The starting design is a nanobody against a PqqD family protein from Thioclava.

Target sequence: MNAMSQYRVRSECVACPYGDGVAILDLNSNAYFSLDSIGAIVWNLLGDEKSVEEIIDTISGAYSVPRDTVAEDVSVLLTDLHENGLVEAS

Starting nanobody: EVQLLESGGGEVQPGGSLRLSCAASGFTFRFHAMSWYRQAPGKQREWVSTISLDGSTDYAESVKGRFTISRDNAKNTLYLQMSSLRAEDTAVYYCAKGRLGESGPSESSFDYWGQGTLVTVKP

Structure prediction before any mutation:
């Protein structure tokens, strides 16, 4: 069963390019979060309202990594972003 | 299971050099930022250096110009070349694995840690 929780970026969080990735500011808490190039792909696709399944497919295809490996790693990242208040369940 | 095994520590005179290694297994090494941290006796653990999946590097100000982080994705190994060592570099050095997409330097971005290797710089 591949039913994945879905997420969207919170509107109070703004991102700007930083190195090969992005830096994210939570306007409510003034907390700062940094993502590398893969994390930026995840963030930007969430901002484009893509599903978690689409994000996994994009990363798996771009980096030629088994989908199940990418799914596990993306799930861990999304959980961490959610716990830090950067994304919300949708 | 994720495993990180540091090696290469030892005793060295001031001004000397050491090369630390961290053998990694149980994850897709090339996709994760990797870091070195260190902890001197009685001190808080401090960030030393991070290398991103793309090979970009960053260093704590106290080690810039003396330490070089590198990675060999074919061997799943992280390295720290330390030169011009000082007594204040004495510490247990830890290898740390970043979560996919996270690069620190905050410790909260790193979810697995090795047991450490001791570097002692004689006074």
């Amino acid at each position: 069963m591949n039913a994945m929780s879905q997420y969207r970026v919170r509107s109070e969080c703004v991102a700007c390019p930083y190195g090969d990735g992005v830096a994210i500011l939570d306007l409510n808490s003034n907390a700062y979060f940094s993502l590398d190039s893969i994390g930026a792909i995840v963030w930007n696709l969430l901002g484009d309202e893509k599903s978690v399944e689409e994000i996994i497919d994009t990363i798996s295809g771009a980096y030629s990594v088994p989908r199940d490996t990418v799914a596990e790693d993306v799930s861990v990242l999304l959980t961490d972003l959610h716990e830090n208040g950067l994304v919300e369940a949708s | 299971e994720v495993q990180l095994l540091e090696s290469g520590g030892g005793e060295v005179q001031p001004g000397g050099s050491l090369r630390l290694s961290c053998a990694a297994s149980g994850f897709t090494f090339r996709f994760h930022a990797m870091s070195w941290y260190r902890q001197a006796p009685g001190k808080q653990r401090e960030w030393v250096s991070t290398i991103s999946l793309d090979g970009s590097t960053d260093y704590a100000e106290s080690v810039k110009g003396r330490f070089t982080i590198s990675r060999d994705n074919a061997k799943n190994t992280l390295y720290l070349q330390m030169s011009s060592l000082r007594a204040e570099d004495t510490a247990v050095y830890y290898c740390a694995k970043g979560r996919l997409g996270e690069s620190g330097p905050s410790e909260s971005s790193f979810d697995y840690w090795g047991q450490g290797t001791l570097v002692t710089v004689k006074p």

None of these binders has been made or assayed, so all structures and outcomes are predictions. Numbering runs sequentially along each chain, not by an antibody scheme, and residues belong to the binder unless marked as the target's.

The nanobody lays CDR3, from Arg99 to Glu102, across the target's helices and an adjoining strand. In CDR1, Arg30 and Phe31 meet target Tyr63. In CDR2, Leu53 rests on target Asp36 and Ile38, while Asp54 hydrogen-bonds to target Ser37. Each mutant is compared with the parent sequence, the best design so far.

## Mutant 1

What happens when G101K and S103Y enlarge two small CDR3 residues?

Result: The pair is computed to be strongly unfavorable. In the parent sequence, Gly101 hydrogen-bonds to target Asp36, backbone to backbone, and Ser103 grazes target residues Ser34 to Asp36. Such a close approach may leave little room for bulk, though the mutant has no reliable pose to check this against.

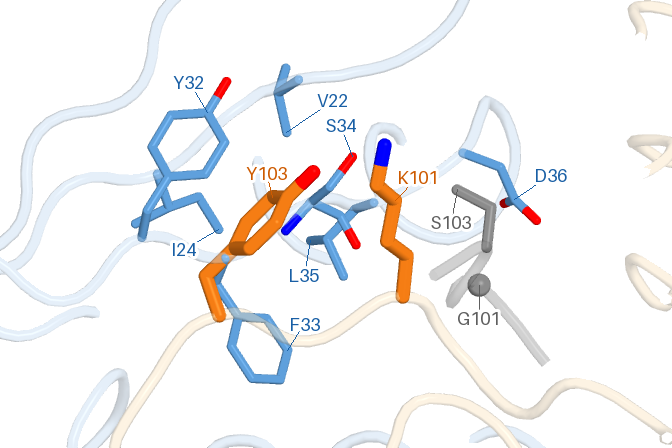
G101K and S103Y are laid onto the parent's pose near target Ser34, Leu35 and Asp36, with old side chains gray, new ones orange and target residues blue. Throughout, dashed lines are the polar contacts of just the one model drawn; some don't hold up in repeat predictions, and the text doesn't count them.

## Mutant 2

How does CDR3 respond to R99Y with S103D?

Result: These swaps are computed to be very unfavorable. Arg99 lies against target Val76 and forms a salt bridge with target Asp80. Tyrosine cannot supply that charge, and Asp103 could be repelled by target Asp36. Either might explain why the mutant cannot be placed with confidence.

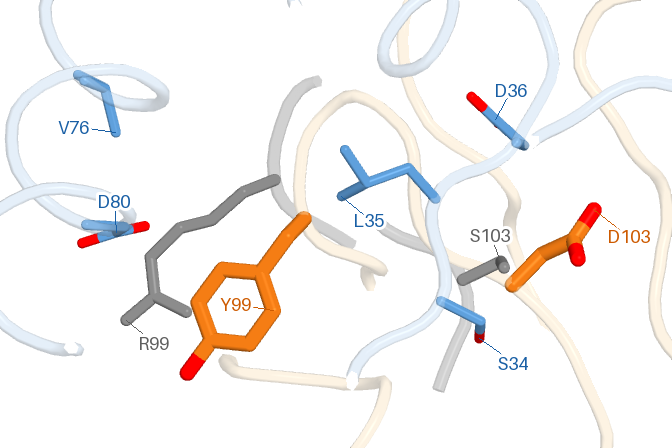
R99Y and S103D appear with target Ser34, Asp36, Val76 and Asp80.

## Mutant 3

What follows from R30Y in CDR1 and L100K in CDR3?

Result: The computed effect is heavily unfavorable. Arg30 normally donates a hydrogen bond to the backbone of target Tyr63, while Leu100 nestles against target Ile38 and Asp73. Lysine might pair with that aspartate, but burying its charge beside isoleucine could be costly. No dependable pose emerges, and neither swap can be singled out.

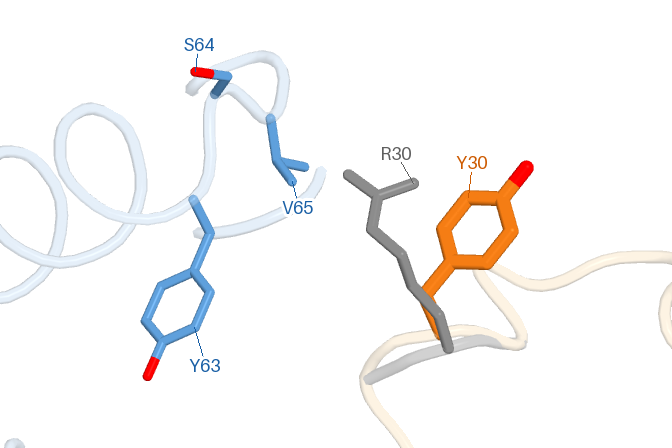
R30Y is overlaid on the parent's pose beside target Tyr63, Ser64 and Val65.

## Mutant 4

What do the polar swaps L100S and S103N do to CDR3?

Result: Together they are computed to be unfavorable, and the mutant's placement is uncertain. Serine is probably too short and polar to replace Leu100 against target Ile38, although the asparagine near target Asp36 may also contribute.

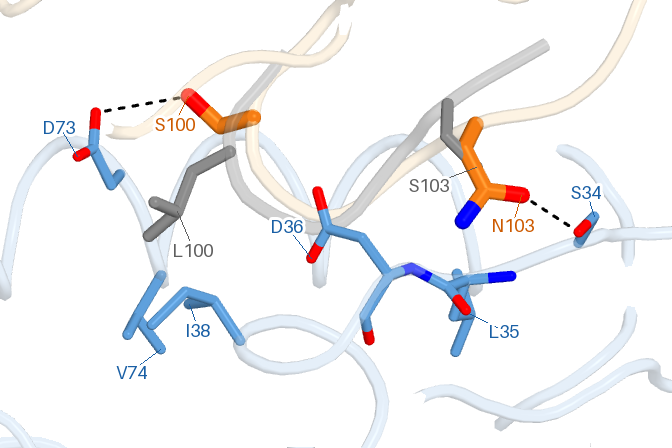
L100S and S103N are shown with target Ser34, Asp36, Ile38 and Asp73.

## Mutant 5

What if the same positions take hydrophobic residues, through L100V and S103I?

Result: This combination is also computed to be unfavorable, again without a trustworthy pose. Valine is shorter than leucine and branches nearer the backbone, so reaching target Ile38 may take the right shape as well as a nonpolar surface. The effect of Ile103 cannot be separated out.

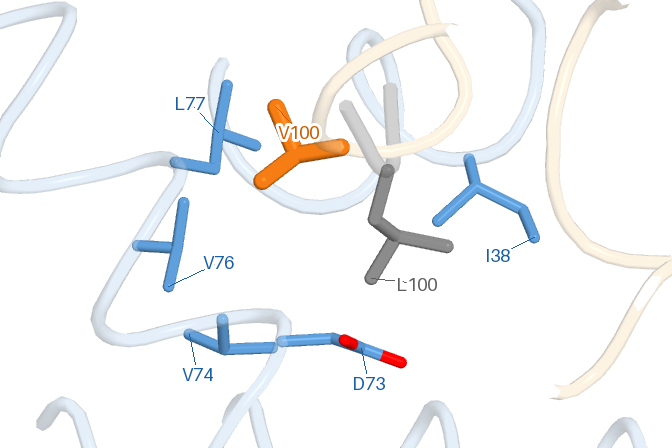
L100V is set on the parent's pose among target Ile38, Asp73, Val74 and Leu77.

## Mutant 6

How does L53S, alone in CDR2, compare with the parent sequence?

Result: The swap is computed to be favorable. Leu53 leans on target Asp36 and Ile38, whereas Ser53 hydrogen-bonds to that aspartate. A hydroxyl is a natural partner for an acidic residue, and the bond plausibly outweighs the lost packing. The parent sequence now carries L53S.

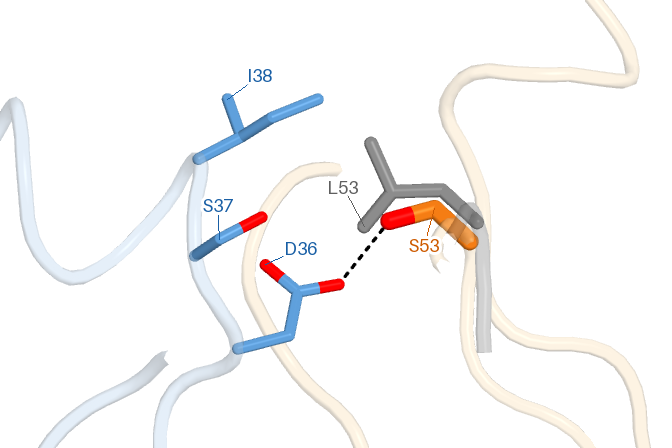
L53S is drawn beside target Asp36, Ser37 and Ile38.

## Mutant 7

What does G101H do by itself in CDR3?

Result: Histidine here is computed to be unfavorable. The backbone bond to target Asp36 disappears, and the nanobody shifts, with His101 against target Leu77 and Asp80. Thr28 gains packing with target Val65 and hydrogen bonding with target Asp73. However, Arg99 loses its packing against target Val76 and Asp80, and Leu100 leaves target Ile38. Making room for the ring seems to cost more than the new contacts return.

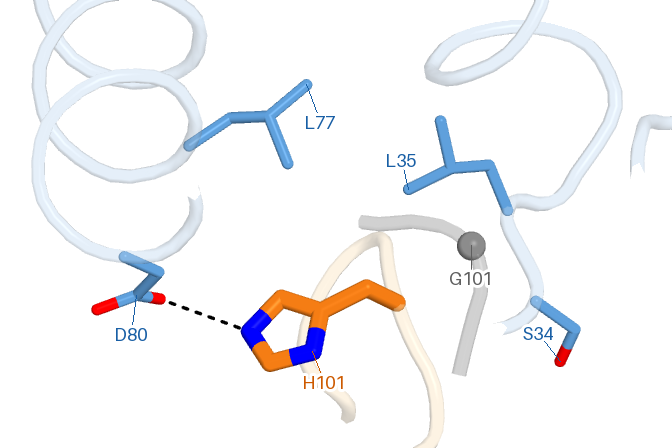
G101H is shown near target Leu77 and Asp80, with the parent laid onto the new pose.

## Mutant 8

How does CDR1 fare with T28M and H32R?

Result: The mutant is computed to be markedly unfavorable. In the parent sequence, Thr28 only skims target Val65 and Thr69, as His32 does target Asp73. Methionine near valine and arginine near aspartate look compatible, so these light contacts do not explain the loss, and no clear pose is available.

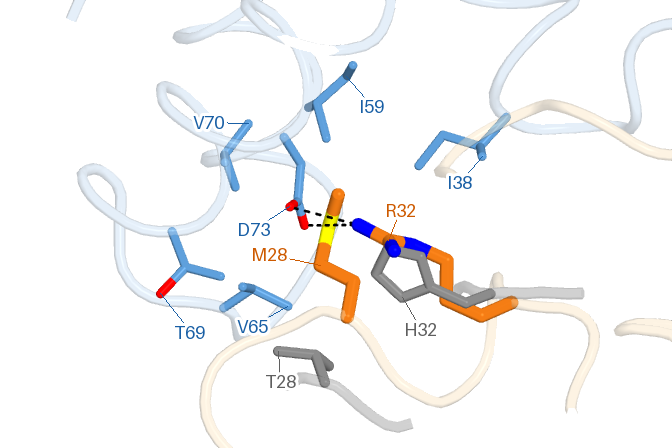
T28M and H32R appear with target Val65, Thr69 and Asp73.

## Mutant 9

What comes of pairing H32Y in CDR1 with E102L in CDR3?

Result: A strongly unfavorable change is computed, with no settled pose. Glu102 lies against target Phe33, Leu77 and Asp80, despite sharing the aspartate's charge. Leucine would remove that repulsion, but any relief is apparently outweighed, perhaps by its branched shape or by the larger Tyr32 near target Asp73.

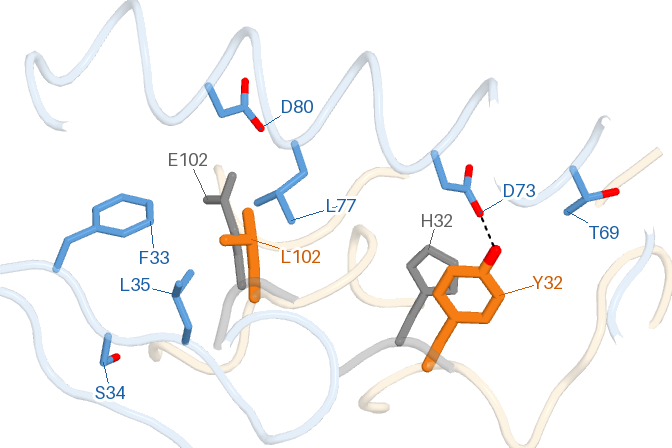
E102L and H32Y are drawn with target Phe33, Asp73, Leu77 and Asp80.

## Mutant 10

What is the effect of T28L and G104E at the margins of the interface?

Result: They are computed to be highly unfavorable, leaving the binding geometry unresolved. Thr28 lightly brushes target Val65 and Thr69, and Gly104 brushes target Ser34, so lost contacts explain little. Glycine may allow a bend in CDR3 that glutamate resists.

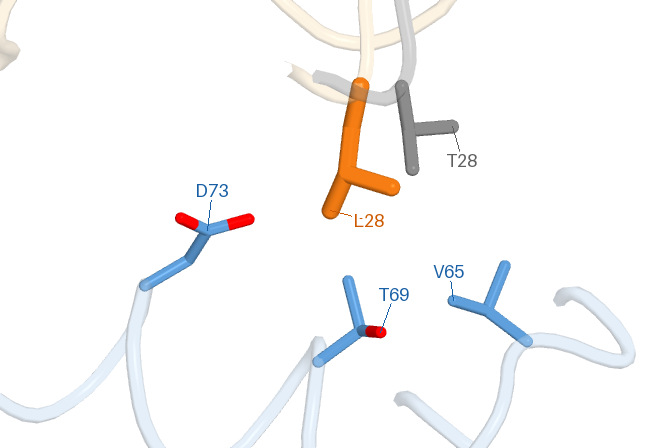
T28L is superimposed on the parent's pose near target Val65, Thr69 and Asp73.

## Mutant 11

How do the neighboring swaps G101A and E102Y turn out?

Result: They are computed to be unfavorable by a wide margin, and no reliable pose is found. Even a methyl group might disturb the backbone approach of Gly101 to target Asp36. Equally, tyrosine might not fit where Glu102 meets target Phe33 and Leu77.

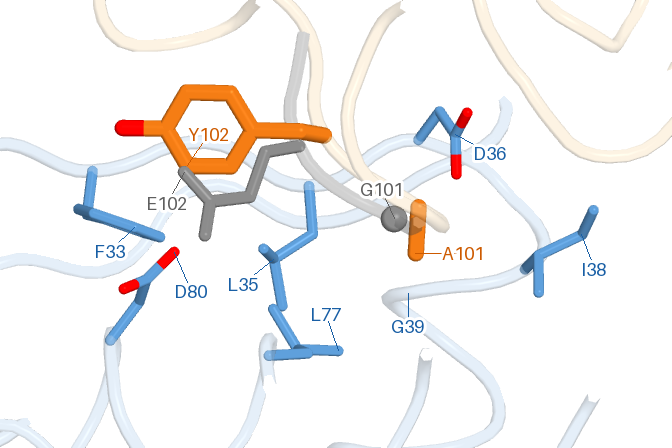
E102Y and G101A are shown among target Phe33, Asp36, Leu77 and Asp80.

## Mutant 12

What happens with R30I in CDR1 and L100N in CDR3?

Result: This pair is computed to be very unfavorable. Isoleucine's side chain cannot replace the hydrogen bond from Arg30 to target Tyr63, and asparagine brings a polar amide to where Leu100 covers target Ile38. Both explanations are tentative because the mutant's pose is uncertain.

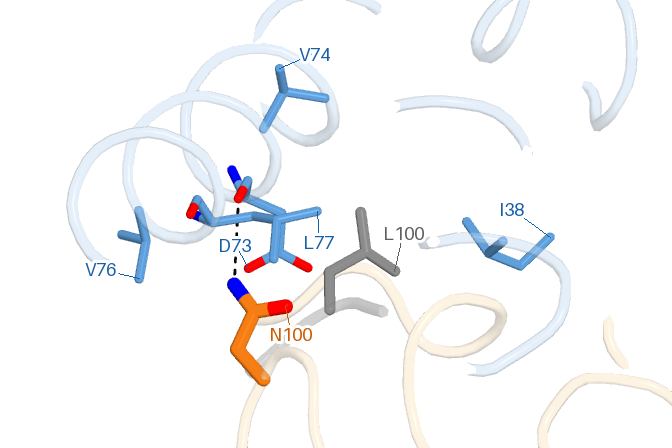
L100N appears beside target Ile38, Asp73, Val74 and Leu77.

## Mutant 13

What do R30L in CDR1 and D111Y in CDR3 change?

Result: The outcome is computed to be strongly unfavorable. Leu30 loses the hydrogen bond to the backbone of target Tyr63, while position 111 has no lasting target contact before or after. Thr28 picks up target Val65 and Asp73, and His32 settles on that aspartate, but Glu102 leaves target Phe33 and Leu77. Losing Arg30 is the more direct explanation, though Tyr111 could alter the shape of CDR3.

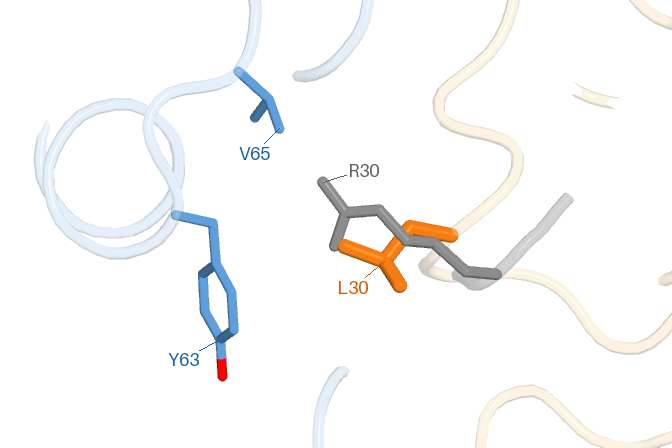
R30L is drawn with target Tyr63 and Val65.

## Mutant 14

What if G101D and G104S replace two glycines in CDR3?

Result: The swaps are computed to be sharply unfavorable, with no convincing placement. Aspartate at 101 could disrupt the backbone bond to target Asp36 while adding negative charge near target Asp80. Ser104 may further restrict the loop.

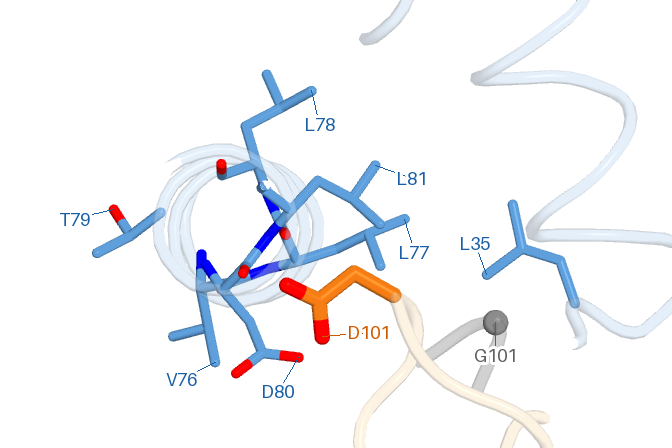
G101D is laid onto the parent's pose near target Leu35, Leu77 and Asp80.

## Mutant 15

How does H32R in CDR1 combine with G101Q in CDR3?

Result: Together they are computed to be heavily unfavorable, and the pose remains undetermined. Glutamine is neutral, so any trouble where Gly101 meets target Asp36 would more likely come from size or backbone geometry. Arg32, replacing a faint contact with target Asp73, also occurs in mutant 8 and may share the blame.

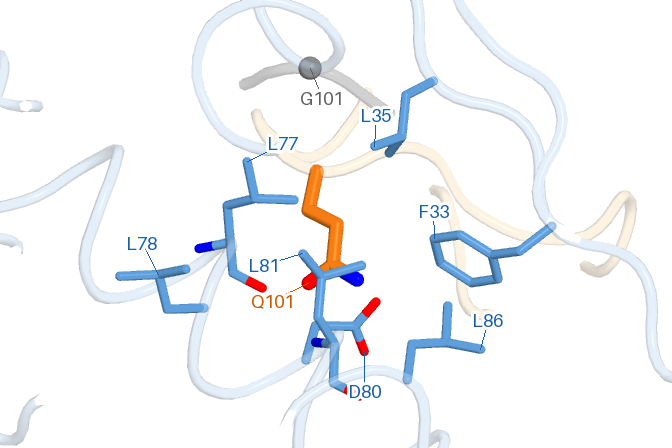
G101Q is overlaid on the parent's pose among target Phe33, Leu35, Leu77 and Leu81.

## Mutant 16

What do S103T and S109Y do to CDR3?

Result: The pair is computed to be favorable. Where Ser103 makes only glancing contact, Thr103 presses against target Asp36 and forms a backbone hydrogen bond with target Ser34. Ser109 has no consistent partner, but Tyr109 covers target Phe33 and Ser34 and hydrogen-bonds to the latter's backbone. Threonine's methyl group and tyrosine's long, hydroxyl-tipped ring plausibly extend the interface along the strand. Their separate shares are unknown, and both join the parent sequence.

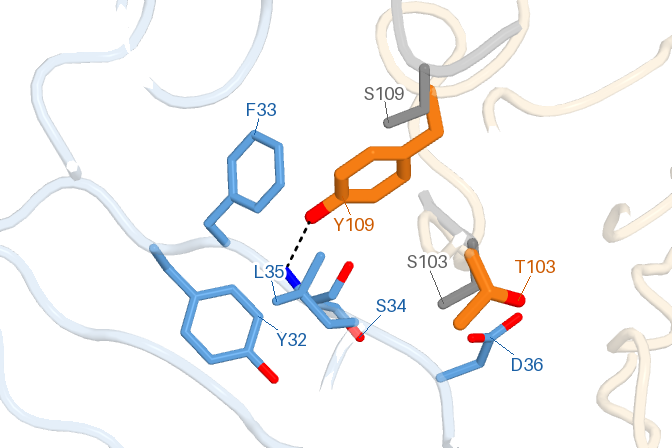
S103T and S109Y are shown along target Phe33, Ser34, Leu35 and Asp36.

## Mutant 17

What follows from F31L in CDR1 with S53L, which restores leucine in CDR2?

Result: A favorable change is computed, and both swaps are kept. Leu31 retains the contacts of Phe31 with target Ile38 and Tyr63 but gives up target Val65. Leu53 trades serine's hydrogen bond for packing against target Asp36 and Ile38. Meanwhile, Asp54 regains its bond to target Ser37, and Leu100 loses touch with target Val74. Since serine is preferred in mutant 6, either F31L outweighs a cost at 53 or the preference there depends on the other swaps.

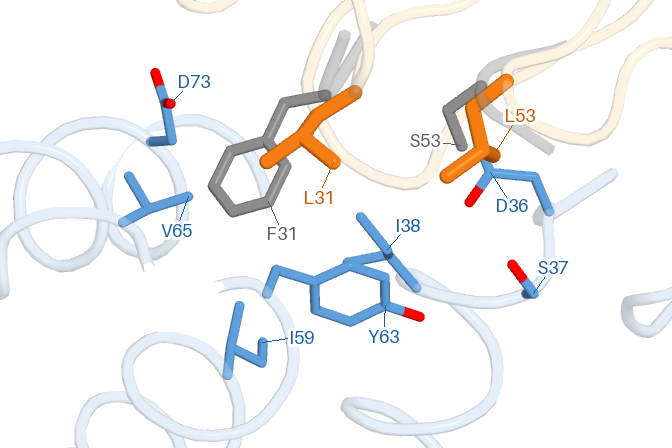
F31L and S53L appear with target Asp36, Ile38, Tyr63 and Val65.

## The resulting design

Mutant 17 is the best overall and is computed to be far more favorable than the start. With position 53 back to leucine, its net swaps are F31L, S103T and S109Y.

Final sequence: EVQLLESGGGEVQPGGSLRLSCAASGFTFRLHAMSWYRQAPGKQREWVSTISLDGSTDYAESVKGRFTISRDNAKNTLYLQMSSLRAEDTAVYYCAKGRLGETGPSESYFDYWGQGTLVTVKP

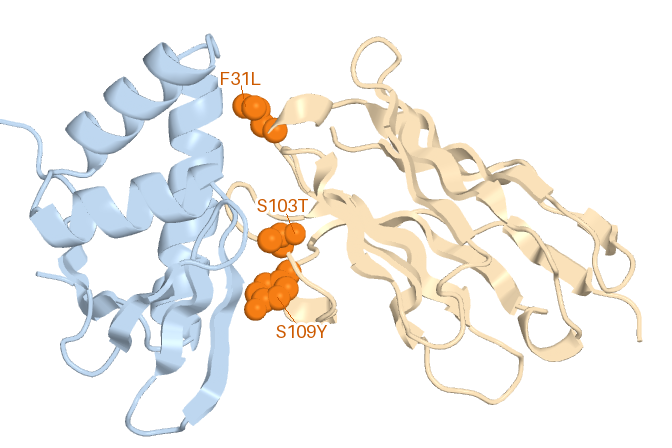
The whole final complex shows the target in pale blue and the binder in pale orange, with the side chains changed by F31L, S103T and S109Y as orange spheres.

## What this target wants

The predictions favor an intact CDR3 core: positive Arg99 at target Asp80, hydrophobic Leu100 on target Ile38, Gly101 with its backbone at target Asp36, and Glu102 against target Phe33 and Leu77. They also favor keeping Arg30 as a hydrogen-bond donor to target Tyr63. Of these positions, only 101 is tested by a lone swap.

The predicted gains lie around that core. Threonine at 103 and tyrosine at 109 together add packing and hydrogen bonds around target Ser34. Leucines at 31 and 53 flank target Ile38, although 53 can also use serine to engage target Asp36.

The predictions argue against adding a side chain at 101, putting shorter or polar residues at 100, or removing either arginine. Mutants with larger residues at 28, 32 or 104 also fare poorly, though always alongside another swap, so a light contact should not be taken for free space.